A nanobody against a putative redox protein from Betaproteobacteria

The starting design is a 123-residue nanobody that lies across a set of strands and adjoining loops on its target, a putative redox protein from Betaproteobacteria. All the structures and binding outcomes here come from computation, and none has been measured.

Target sequence: MSLTVSWSAANDDTPCLIQDGDLSWTSDIGRESGGSGDFPDPHQLLDSALGACTALTLQLYAKRKAIPLEAIQITITHQEEPGLYQLRRGIHLAGNLTEEQRADLLRIANKCPIHKVLSGQIALTTELA

Starting nanobody: QVQLVESGGGLVQAGGSLRLSCAASGRTSDISSVGWFRQAPGKERESVAAIWLINGDTHYADSVKGRFTISRDNSKNTVYLQMNSLKPEDTAVYYCAANDRRRPSRTTEGDYWGQGTQVTVSS

Predicted starting complex, target first:
Amino acid sequence: MSLTVSWSAANDDTPCLIQDGDLSWTSDIGRESGGSGDFPDPHQLLDSALGACTALTLQLYAKRKAIPLEAIQITITHQEEPGLYQLRRGIHLAGNLTEEQRADLLRIANKCPIHKVLSGQIALTTELA
Amino acid sequence: QVQLVESGGGLVQAGGSLRLSCAASGRTSDISSVGWFRQAPGKERESVAAIWLINGDTHYADSVKGRFTISRDNSKNTVYLQMNSLKPEDTAVYYCAANDRRRPSRTTEGDYWGQGTQVTVSS
């Protein structure tokens, strides 16, 4: 399975179509770079992957452990320097949760798969096809 | 703001062929994909085939693979469904539908719909 991102000069605009199987969505350059602001930019997609992974991991864990988690809100911010992409994740958990349950959920947030990917080594290979 | 008009339906004997056309007008640059759907009497509407307009990638339902071919002519803003080796069970109203690139979508969905064209395959 592969994810495809496409653009054509025939469209006379900047947005790119992203496809994975029968599912599609759109990305564009950010508003500060001249985009319309109608589509997520690549940094928003990256940051949202961490946020989504965290929320999905927490909700599934809470369900499995019968933790009475009622809602999740995750805020992601970033700062970018040469060679360093800093991510800050703020987690709000709603529900009748004990201190132990809150600590357990925080521990699990640090184990979500995208957290592990982003905190590890990434090998990239590029070729013209 | 996208309008779709189907044509090419009709009556055909089993084993025959038909070509359906879906002509798009309006804001056609917003179309990410076009799909053909069909609804037989007493059945739910089902996805038949789809094409992404930017790169020509296609998808087919298992029941039509090898018999139907979806294609595009971007210069005419038209998508076609070539239906070969038709069977009585292909009898249905065929709809084209398009998805808007400005929101996430699946080829089994449609943001804009045509009014449909009847295909009847006699045994």

Numbering runs sequentially along each chain, with no antibody scheme applied. In CDR1, the binder's Ser32 rests against target Leu17. In CDR2, Trp52 and Ile54 flank that same leucine, while Asn55 hydrogen-bonds to target Ser6 and Gln19. CDR3, from Arg101 to Thr107, follows the target from Thr26 back to Asp22, with backbone hydrogen bonds along the way and a salt bridge near each end. This design is the initial running best.

The p.Arg101Asp variant is set against the running best, and its predicted binding is far inferior. The binder's Arg101 forms a salt bridge with target Asp13 and a backbone hydrogen bond to Thr26. Aspartate is much shorter and brings a like charge toward Asp13, which probably explains why the model no longer places the binder reliably. Arginine stays.

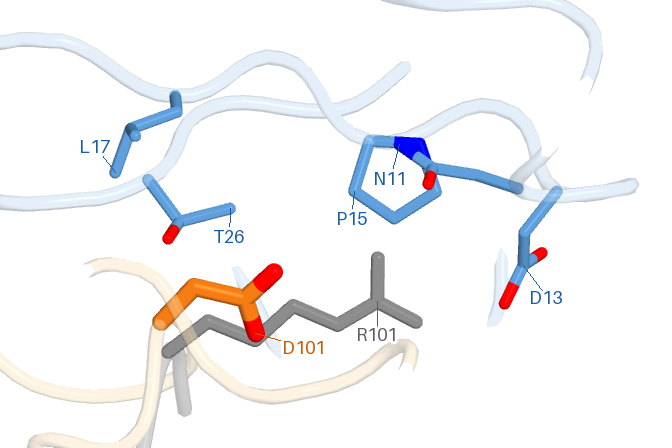
The p.Arg101Asp site near target Asp13 and Thr26, with the old side chain in gray, the new one in orange and target residues in blue. Here and below, any dashes link polar atoms that lie close in one sampled model; the text goes by what most predictions agree on, which may be fewer bonds.

Following p.Ile54Asn and p.Thr107Asp together, the binder is predicted to bind much more weakly. Its Ile54 lies against target Ser6, Trp7, Ser8 and Leu17, and its Thr107 pairs backbone to backbone with Asp22. The variant has no dependable pose. Making a greasy contact polar could do that, as could setting one acid beside another, so the blame cannot be assigned. Both swaps are dropped.

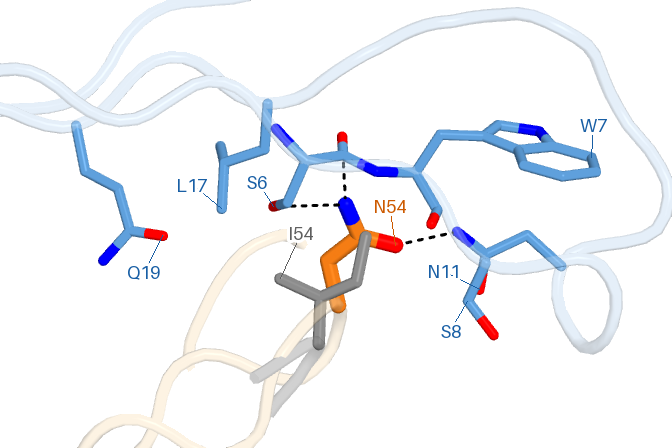
The p.Ile54Asn site with target Ser6, Trp7, Ser8 and Leu17.

So here's the deal with p.Ser105Gly: it is predicted to bind worse. The binder's Ser105 hydrogen-bonds to target Ser24 through both backbone and side chain. Glycine could still make the backbone bond, but it lacks the hydroxyl and may leave the loop too floppy. The placement becomes uncertain, and serine is kept.

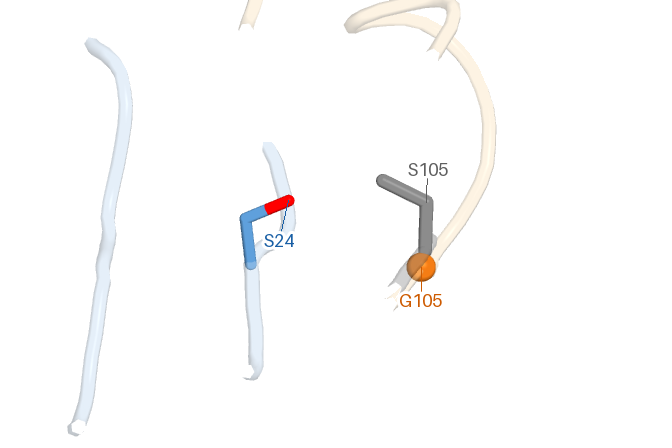
The p.Ser105Gly site beside target Ser24.

For the variant with p.Ser29Lys and p.Asn55Ser, the computed strength of binding holds about level. The binder's Ser29 has no steady contact, whereas lysine reaches target Asp13 for a salt bridge. Serine at 55 keeps the hydrogen bond to target Gln19 but loses the one to Ser6. The binder's Trp52 also picks up target Leu23 and Ser24, while its Pro104 leaves Trp25. Gains and losses may simply cancel, and the running best is unchanged.

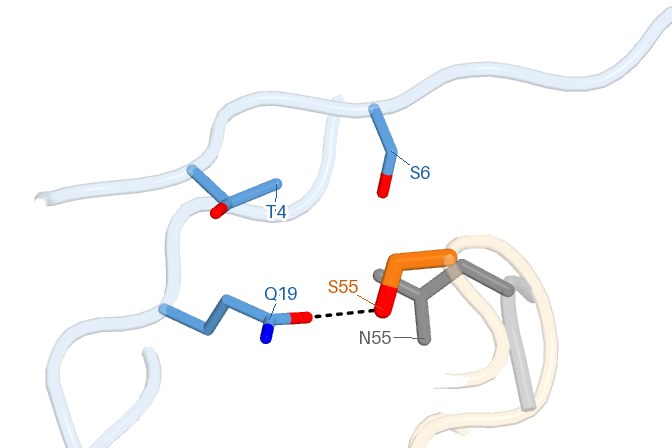
The p.Asn55Ser site with target Thr4, Ser6 and Gln19.

Adding p.Arg106Lys should make binding far weaker. The binder's Arg106 lies along target Asp22 and Leu23 and forms a salt bridge with the aspartate. Lysine keeps the charge, yet no convincing complex emerges. Arginine's longer reach and flat, multidentate guanidinium group presumably matter here, and it remains.

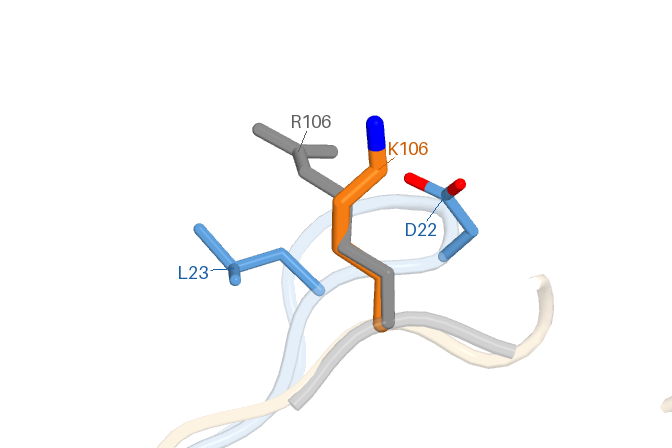
The p.Arg106Lys variant laid onto the earlier design's pose, beside target Asp22 and Leu23.

When introduced together, p.Ser29Lys and p.Arg102His improve predicted binding. This time the binder's Lys29 only grazes target Asn11 and Asp12. Where Arg102 touches target Phe39, histidine touches both Phe39 and Asp38, and the binder's Arg101 now meets Phe39 too. Ser105 gives up its side-chain bond to target Ser24. A compact ring may suit the Phe39 loop, though neither swap can be credited separately. Both enter the running best.

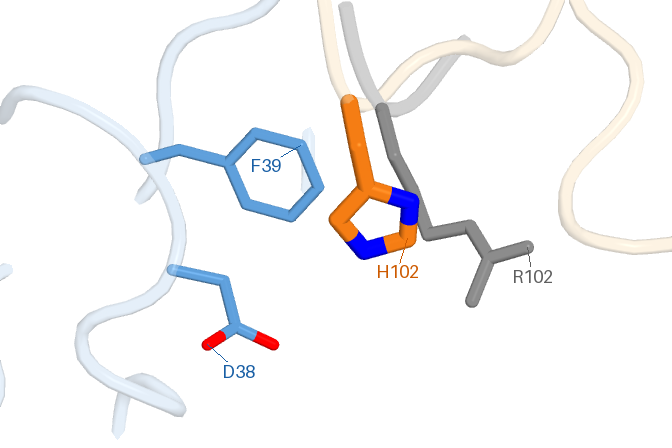
The p.Arg102His site with target Asp38 and Phe39.

Set against this new running best, p.Ser105Asp shows far inferior modelled binding. The binder's Ser105 now holds target Ser24 through the backbone alone, and with aspartate the model cannot settle on a pose. A larger, charged group is probably hard to accommodate where two backbones run so close. The swap is discarded.

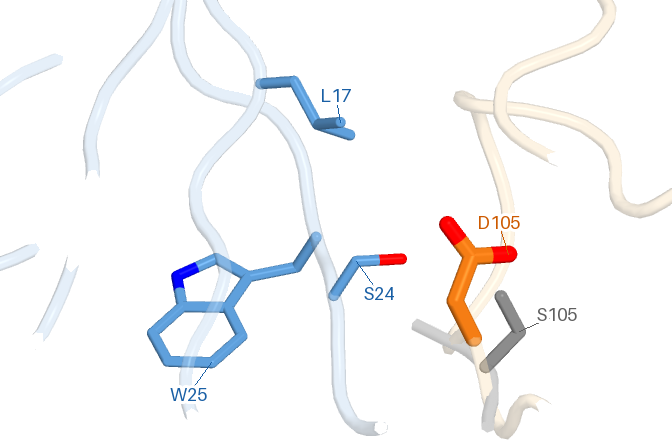
The p.Ser105Asp variant laid onto the earlier design's pose, with target Leu17, Ser24 and Trp25.

Following p.Asn55Phe, the binder is expected to bind much more weakly. The amide of its Asn55 bridges target Ser6 and Gln19. A phenyl ring can make neither hydrogen bond and adds bulk to a polar spot, a likely reason that no reliable docking is found. Asparagine stays.

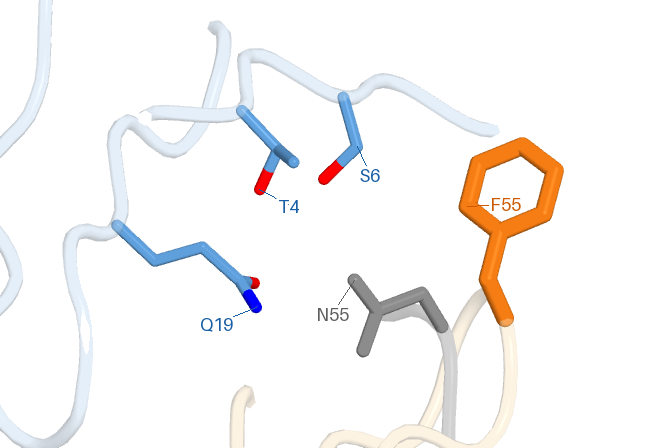
The p.Asn55Phe site with target Thr4, Ser6 and Gln19.

Here's the deal with p.Pro104Val: the prediction is that it binds better. The binder's Pro104 rests on target Trp25, and valine keeps that contact while adding Leu23. Those two target side chains project from the same face of a strand, making a hydrophobic patch that a branched side chain seems to cover well. Valine also favors an extended backbone. It joins the running best.

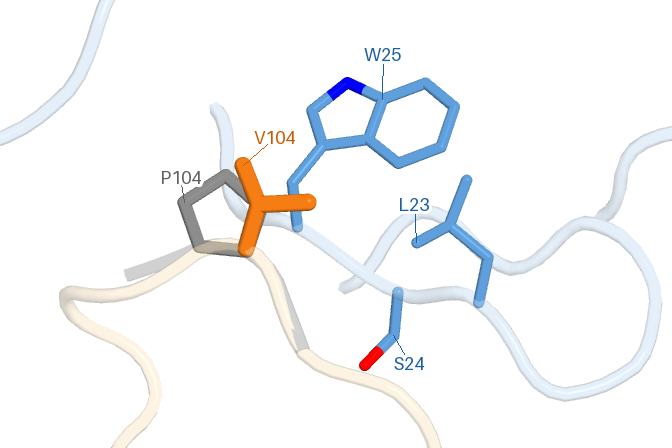
The p.Pro104Val site with target Leu23, Ser24 and Trp25.

For p.Asn55Ser on its own, the predicted strength of binding shrinks sharply. Serine again bonds to target Gln19 but not Ser6, apparently too short to span both. The binder's Ile54 also loses target Leu17, and its His102 loses Asp38. The earlier neutral result may have owed something to the Lys29 salt bridge made in that variant, although the backgrounds differ. Asparagine is retained.

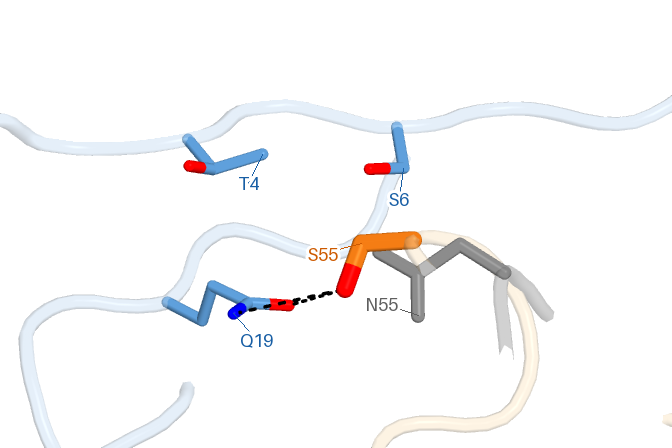
The p.Asn55Ser site among target Thr4, Ser6 and Gln19.

Adding p.Thr108Ile should make binding far weaker. The binder's Thr108 only brushes target Asp22, yet with isoleucine the pose becomes unreliable. So slight a contact does not explain the result; the threonine may help shape CDR3. It stays in place.

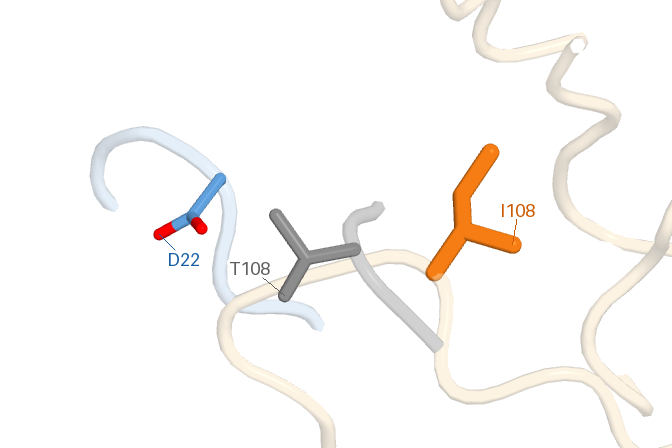
The p.Thr108Ile variant laid onto the earlier design's pose, near target Asp22.

When introduced into this binder, p.Asn55Arg impairs predicted binding. Arginine lies against target Thr4 and Ser6, but asparagine's hydrogen bonds to Ser6 and Gln19 are gone, and the binder's Thr107 no longer nestles against target Asp22. Together with serine and phenylalanine, this suggests a site that needs a polar group of just the right length. The swap is not kept.

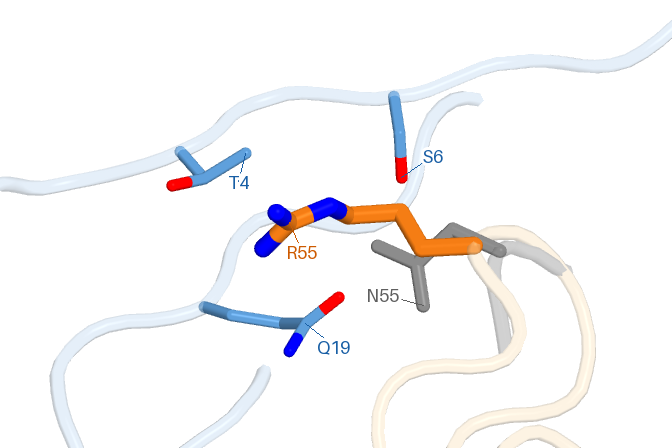
The p.Asn55Arg site with target Thr4, Ser6 and Gln19.

The p.Arg106Lys swap is now set against the current running best, and its computed binding is far inferior. Here there is a pose to inspect: lysine still touches target Leu23, but loses both the packing and the salt bridge with Asp22. That supports the idea that the geometry of the charge matters, and Arg106 stays.

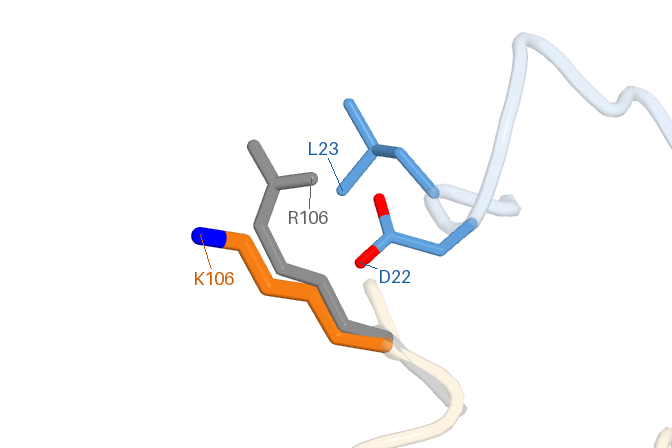
The p.Arg106Lys site beside target Asp22 and Leu23.

Following p.Ser105Asp in the Val104 background, the binder is predicted to bind much more weakly. Serine's backbone pairing with target Ser24 again gives way to an uncertain placement. Changing the neighbor evidently does not make aspartate acceptable, so serine remains.

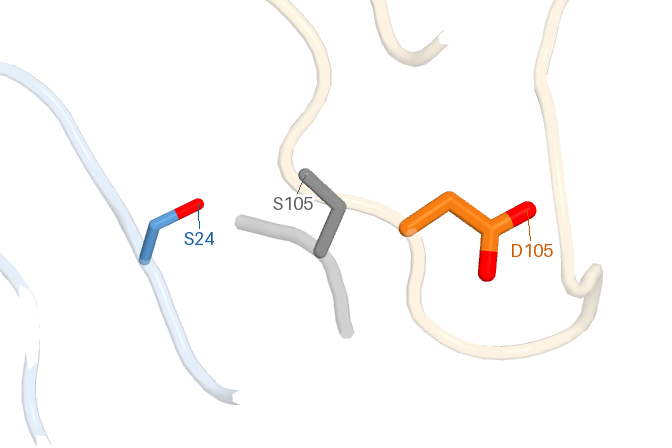
The p.Ser105Asp variant laid onto the earlier design's pose, next to target Ser24.

As for p.Arg103Gln, the deal is that it should bind about the same. Arginine and glutamine alike only skim target Ser24 and Trp25, so the charge at this binder position seems to contribute little. With nothing gained, the running best keeps Arg103.

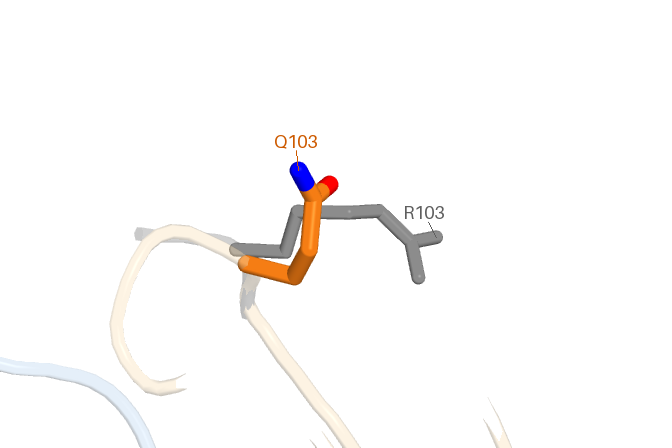
The p.Arg103Gln site, with no target residue close enough to be drawn.

For p.Trp52Phe, the predicted strength of binding grows substantially. In the running best, Trp52 contacts target Leu17, Gln19 and Asp22; phenylalanine keeps these and adds Ser24. The binder's His59 now meets target Gly21, and its Thr107 gains further hydrogen bonds to Asp22. The smaller ring plausibly lets both CDR2 and CDR3 settle closer around the target's turn. This becomes the running best.

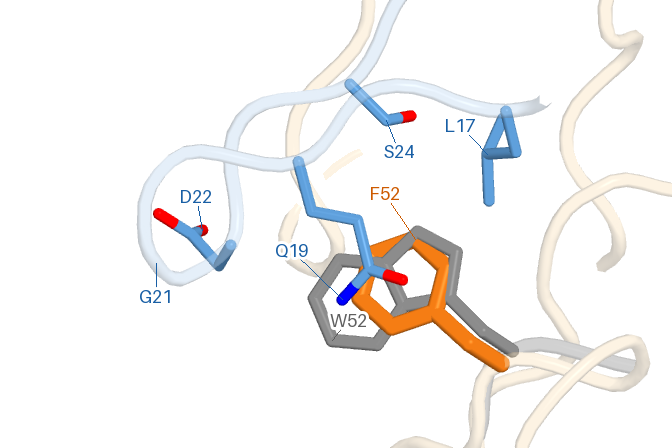
The p.Trp52Phe site with target Leu17, Gln19, Gly21, Asp22 and Ser24.

Adding p.Val104Ile and p.Thr107Ala together should make binding weaker. Isoleucine keeps target Trp25 but, despite its extra carbon, loses Leu23. Alanine preserves the backbone pairing and packing with target Asp22 but sheds threonine's additional hydrogen bonds. Either loss could be responsible, and neither swap is carried forward.

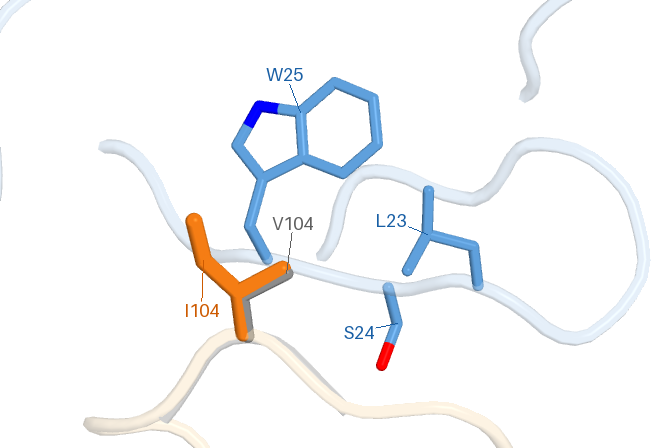
The p.Val104Ile site with target Leu23, Ser24 and Trp25.

The best design overall therefore carries p.Ser29Lys, p.Trp52Phe, p.Arg102His and p.Pro104Val. It is predicted to bind far better than the start, and its interface is modelled with confidence.

Final nanobody: QVQLVESGGGLVQAGGSLRLSCAASGRTKDISSVGWFRQAPGKERESVAAIFLINGDTHYADSVKGRFTISRDNSKNTVYLQMNSLKPEDTAVYYCAANDRHRVSRTTEGDYWGQGTQVTVSS

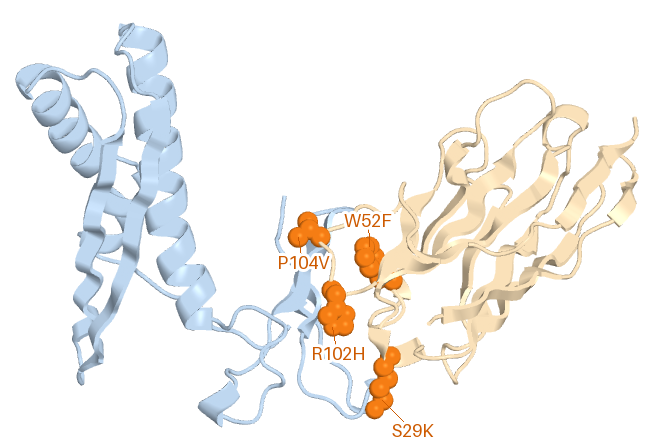
The whole final complex, with the target in pale blue, the binder in pale orange and the side chains that differ from the start as orange spheres.

For this target, the predictions favor a CDR3 that pairs its backbone with target Asp22 and Ser24 and is anchored by arginines, Arg101 to target Asp13 and Arg106 to Asp22. Between the anchors, they favor valine at 104 over the Leu23 and Trp25 patch, and a small, neutral serine at 105. Threonine is preferred at 108 and appears useful at 107, where it hydrogen-bonds to Asp22. His102 beside target Phe39 and the peripheral Lys29 are supported only as a pair, while position 103 tolerates glutamine.

In CDR2, the predictions favor phenylalanine over tryptophan at 52, against target Leu17 and Gln19, and asparagine at 55 to bridge Ser6 and Gln19. A hydrophobic residue at 54 looks suitable, though it is never changed alone. The predictions argue against acids at 101 or 105, glycine at 105, lysine at 106, isoleucine at 108, and shorter or bulkier replacements for Asn55.